# Antibody substitutions against an actinomycete Ig-like protein

The target is an Ig-like domain-containing protein from Actinomycetes.

Target sequence: MNAEPAESVRETHVPTPRGTVPALPGEVTLRYADGSLLRTPVVWPEITEEQVSQGGTGVEVTGIAWQTSLPVTATVWVRVSDAVQITSLAEESVRTRAGTPPPLPPTVTATYNDGSKDSRIAVDWDPVDPESYAQPGTFPVTGTVAGTDRQALATVTVTE

Starting antibody Fv, with each chain numbered sequentially: VH: EVQLVESGGGLVQPGGSLRLSCAASGFTRNVIRAHWVRQAPGKGLEWVAYIPLKTGVGYYADSVKGRFTISADTSKNTAYLQMNSLRAEDTAVYYCARTGFSEDVPYFYLDYWGQGTLVTVSS VL: DIQMTQSPSSLSASVGDRVTITCRASQSIEDDLAWYQQKPGKAPKLLIYSADTLQSGVPSRFSGSRSGTDFTLTISSLQPEDFATYYCQQNFDTSWTFGQGTKVEIK

All structures and binding effects described here come from computation, not measurement.

## VL D to E at position 93

In CDR-L3, D93 hydrogen-bonds to target S8 and forms a salt bridge with target R31. What does a longer acid do?

Result: Predicted binding is essentially unchanged, and the starting design remains the incumbent, the best so far. Glutamate keeps both bonds, which probably explains the tolerance.

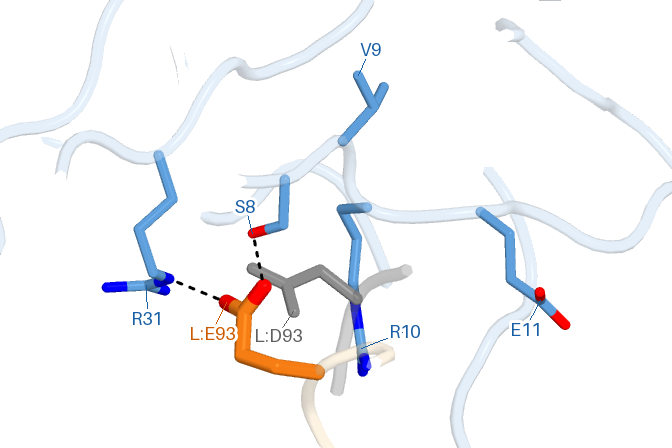
VL D (gray) to E (orange) at position 93, with target residues including S8 and R31 in blue. Throughout, dashed lines are the polar contacts of just the one model drawn; the text counts only contacts that most of the models share.

## VL Q to H at position 27

Q27, in CDR-L1, only grazes target R31 and G35. Does a ring change anything?

Result: Predicted binding holds steady, and the incumbent stays. Histidine rests against target G35, apparently adding little.

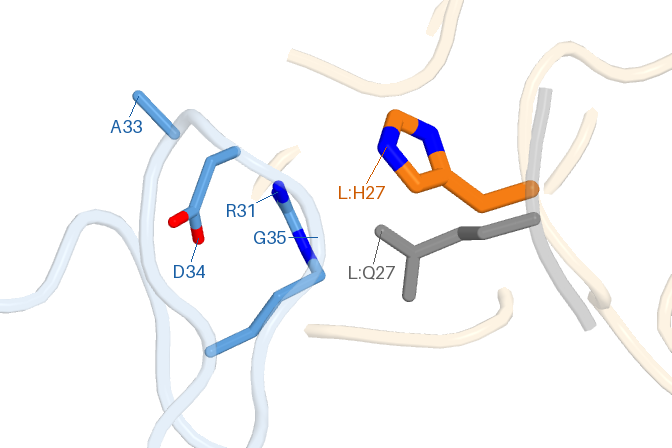
VL Q to H at position 27, near target R31 and G35.

## VH D to F at position 104

D104, in CDR-H3, touches target R79 and V84 and hydrogen-bonds to the target V80 backbone. How does an aromatic replacement fare?

Result: Predicted binding is improved, making this variant the incumbent. Phenylalanine gives up those contacts and lies against target D114. Removing a negative charge near that acid may be what helps.

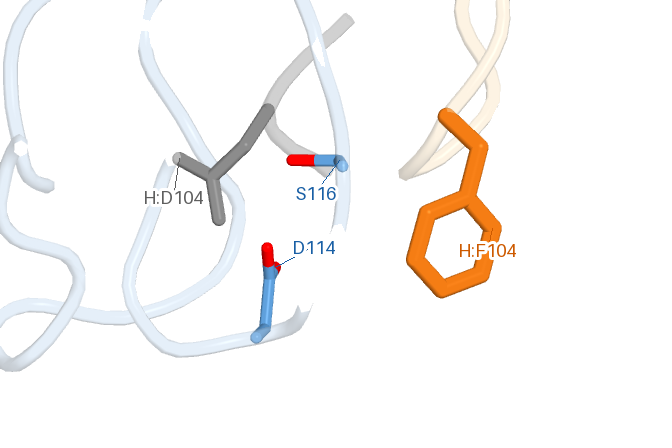
VH D to F at position 104, by target D114 and S116, with the earlier binder superimposed on the new pose.

## VL D to M at position 32 and S to L at position 50

D32, in CDR-L1, forms salt bridges with target R10 and R120, while S50, in CDR-L2, brushes target S119. What if both become hydrophobic?

Result: Predicted binding is sharply reduced, so the incumbent stays. The variant cannot be placed reliably on the target. Losing the salt bridges is a plausible cause, but neither substitution is tested alone.

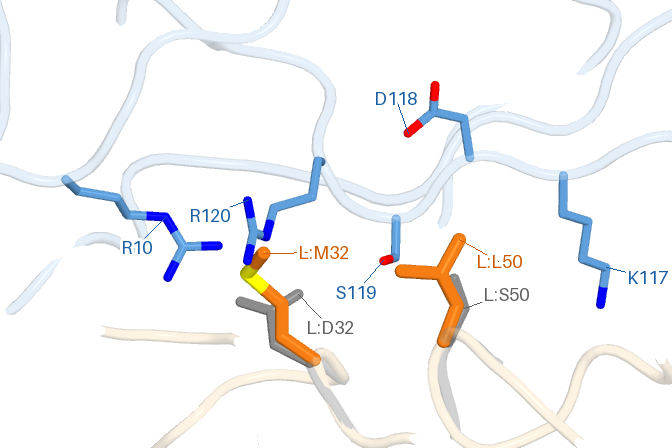
VL D to M at position 32 and S to L at position 50, superimposed on the earlier pose near target R10, S119 and R120.

## VH Y to F at position 59

Y59, in CDR-H2, makes only light contact with target P71. Does its hydroxyl matter?

Result: Predicted binding is about the same, and tyrosine is retained. Phenylalanine sits against target P71, suggesting that the ring suffices here.

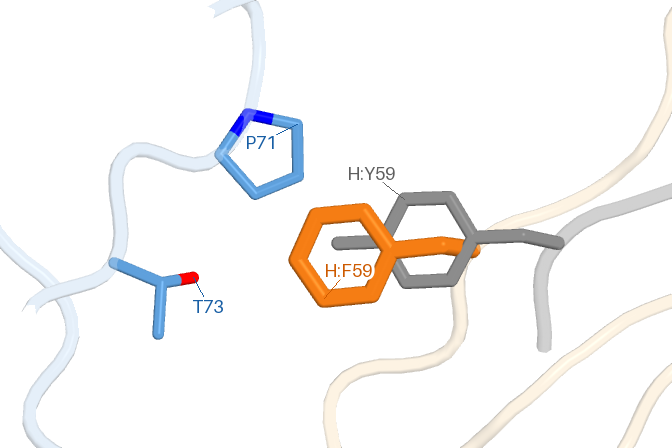
VH Y to F at position 59, beside target P71 and T73.

## VL F to Y at position 92

F92, in CDR-L3, leans on target R10 and R31, and its backbone hydrogen-bonds to R10. What does an added hydroxyl do?

Result: The variant is predicted to bind more weakly and is set aside. Tyrosine keeps the target R10 contacts but loses R31, perhaps because the hydroxyl is awkward to accommodate.

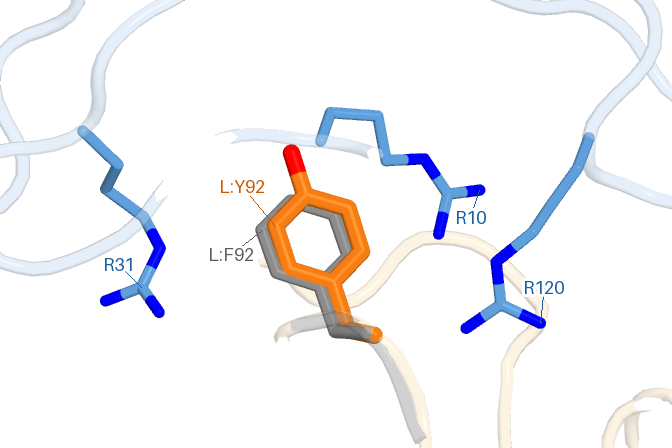
VL F to Y at position 92, among target R10, R31 and R120.

## VL Q to D at position 27

Q27 of CDR-L1 still skims target R31 and G35. How does an acid fare near that arginine?

Result: Predicted binding is effectively unchanged, so glutamine stays. Aspartate finds no lasting contact. As with histidine, the position seems too peripheral to matter much.

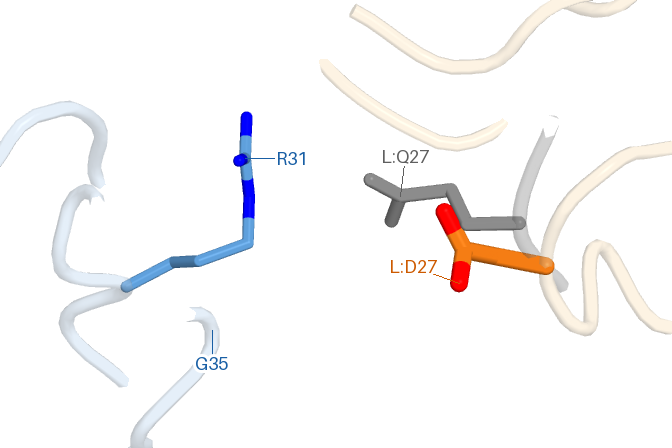
VL Q to D at position 27, near target R31 and G35.

## VH E to Y at position 103 and VL D to N at position 93

VH E103, in CDR-H3, touches target V80, while VL D93, in CDR-L3, bonds with target S8 and R31. What follows when both lose their charge?

Result: The pair is predicted to diminish binding greatly and is dropped. Tyrosine still meets V80, but asparagine has no stable contact, and the antibody shifts on the target. The lost R31 salt bridge may be responsible, though the tyrosine could contribute.

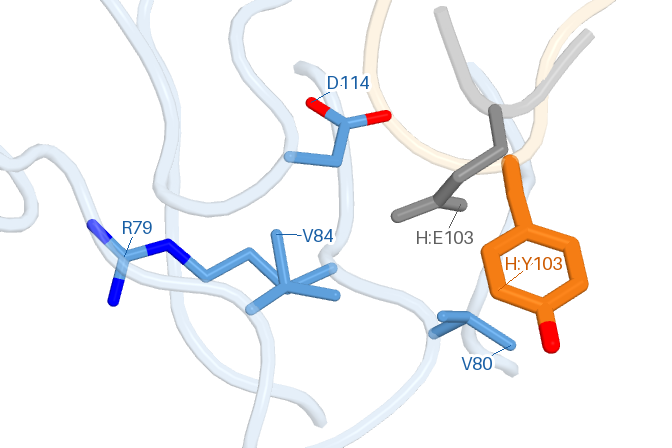
VH E to Y at position 103, near target R79, V80 and V84.

## VH V to R at position 105

V105, in CDR-H3, scarcely reaches target W77. What does a long, positive side chain do?

Result: This variant is predicted to bind more tightly and becomes the incumbent. Arginine lies along target Y112, K117 and D118 and hydrogen-bonds to the K117 backbone. Its reach, and perhaps its charge near D118, seem to outweigh a lost contact between VH E103 and target V80.

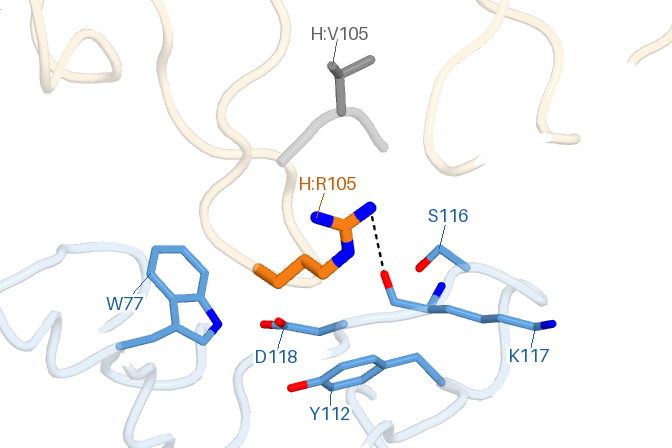
VH V to R at position 105, by target Y112, K117 and D118, with the earlier binder superimposed on the new pose.

## VH Y to R at position 50 and VL F to T at position 92

VH Y50, in CDR-H2, hydrogen-bonds to target E11, and VL F92, in CDR-L3, rests on target R10. What happens without these rings?

Result: Predicted binding stays level, and the incumbent is kept. Arginine forms a salt bridge with E11, while threonine keeps the backbone hydrogen bond to R10 and adds a side-chain bond. Polar gains may offset the lost ring contact.

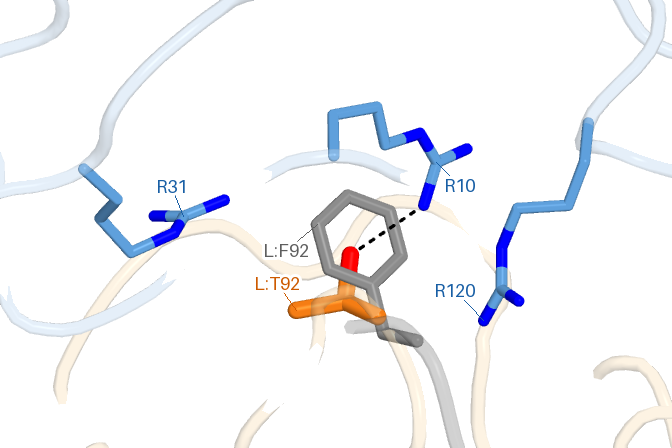
VL F to T at position 92, among target R10, R31 and R120.

## VH R to K at position 33 and VL S to P at position 95

VH R33, in CDR-H1, forms salt bridges with target E11 and E60. VL S95, in CDR-L3, grazes target S8 and R31. How do lysine and proline compare?

Result: Predicted binding is strongly reduced, and neither is kept. Lysine pairs only with E11, and proline makes no persistent contact. Arginine's broad charged tip may be needed to span both acids, though proline could also strain its loop.

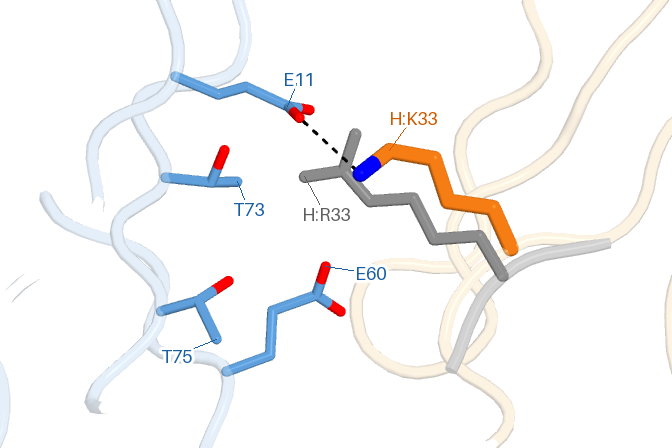
VH R to K at position 33, with target E11 and E60.

## VL D to E at position 93, in a new background

D93 of CDR-L3 still bonds with target S8 and R31, but the incumbent now carries VH F104 and R105. What does glutamate do here?

Result: The variant is predicted to bind far more weakly, so aspartate stays. Glutamate keeps the R31 salt bridge but this time loses S8. The extra length may be tolerable only when the surrounding interface lets it hold both partners.

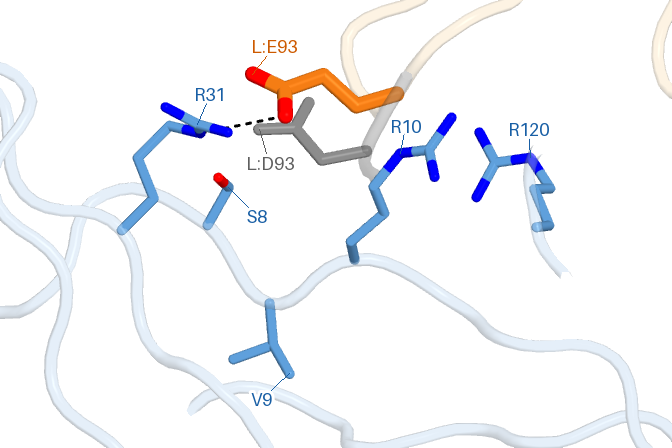
VL D to E at position 93, with target S8 and R31.

## VH K to Q at position 54 and F to M at position 108

K54, in CDR-H2, brushes target G58, while F108, in CDR-H3, contacts target H13 and R120. What do a neutral amide and a flexible hydrophobic chain bring?

Result: Together they are predicted to boost binding, giving a new incumbent. Glutamine hydrogen-bonds to the backbone of target G58 and E60, and methionine preserves the H13 and R120 contacts. The new bonds offer a plausible explanation, but the two substitutions cannot be credited separately.

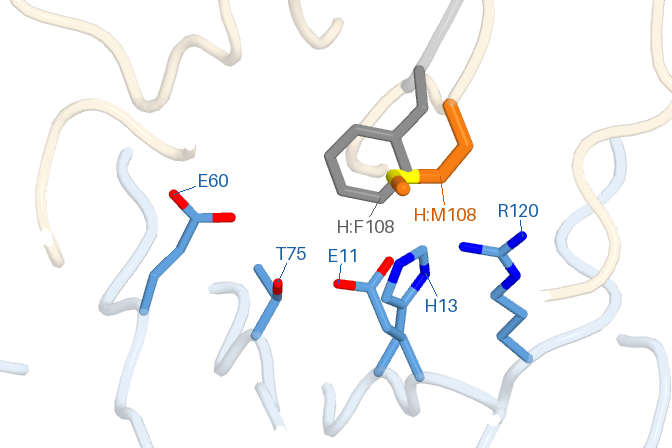
VH F to M at position 108, beside target H13 and R120.

## VH I to L at position 32

I32, in CDR-H1, makes only glancing contact with target E60. Does moving its branch matter?

Result: Predicted binding is greatly reduced, and isoleucine stays. Leucine holds no target contact, while VH V31, Q54 and F104 lose their packing against target G58, E60 and D114, respectively. Isoleucine may therefore act indirectly, supporting the shape of the loops.

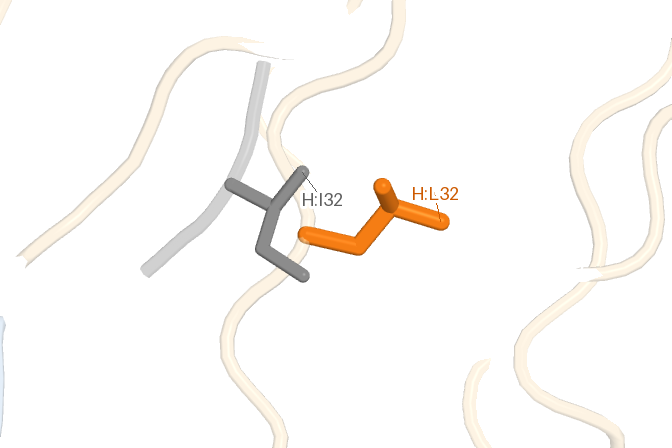
VH I to L at position 32, with no target residue close enough to show.

## VL T to S at position 94

T94, in CDR-L3, touches target V9 and E11 and hydrogen-bonds to the V9 backbone through its own backbone and side chain. What does removing a methyl group do?

Result: The substitution is predicted to diminish binding and is not kept. Of those contacts, only the bond between backbones survives. The methyl probably supplies packing and orients the hydroxyl.

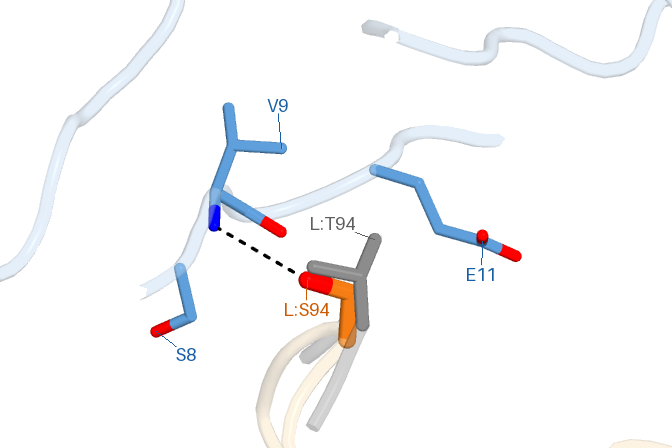
VL T to S at position 94, alongside target S8, V9 and E11.

## The resulting design

The best design carries three VH substitutions from the CDR-H3 loop (D to F at position 104, V to R at position 105 and F to M at position 108), plus VH K to Q at position 54. It is predicted to bind far more tightly than the start, with moderate confidence in the modelled interface.

Final sequence: VH: EVQLVESGGGLVQPGGSLRLSCAASGFTRNVIRAHWVRQAPGKGLEWVAYIPLQTGVGYYADSVKGRFTISADTSKNTAYLQMNSLRAEDTAVYYCARTGFSEFRPYMYLDYWGQGTLVTVSS VL: DIQMTQSPSSLSASVGDRVTITCRASQSIEDDLAWYQQKPGKAPKLLIYSADTLQSGVPSRFSGSRSGTDFTLTISSLQPEDFATYYCQQNFDTSWTFGQGTKVEIK

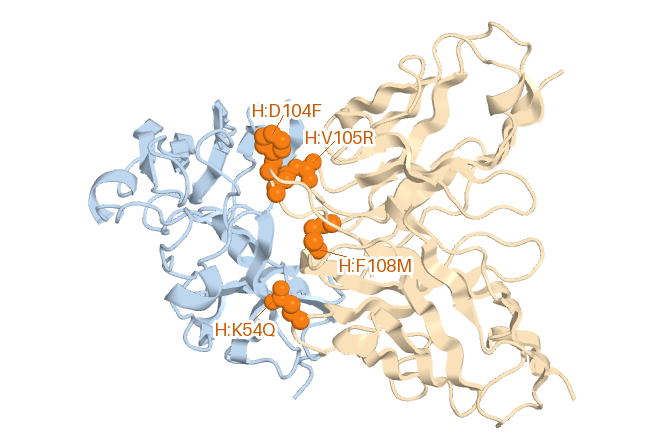
The whole final complex, with the target pale blue, the binder pale orange and the substituted side chains as orange spheres.

## What this target wants from a binder

In VH, the predictions favor arginine at 33 spanning target E11 and E60, an aromatic rather than an acid at 104 near target D114, and arginine at 105 reaching target Y112, K117 and D118. As a pair, they also favor a hydrogen-bonding amide at 54 and methionine at 108.

In VL, they favor an acid at 32 facing target R10, a short acid at 93 holding target S8 and R31, and threonine at 94 against target V9. VL 27 and VH 59 tolerate the substitutions tried.

The predictions argue against tyrosine at VL 92 and, on evidence from paired substitutions, against neutralizing those VL acids. Conservative swaps also need care: leucine at VH 32, serine at VL 94 and, depending on background, glutamate at VL 93 all reduce predicted binding.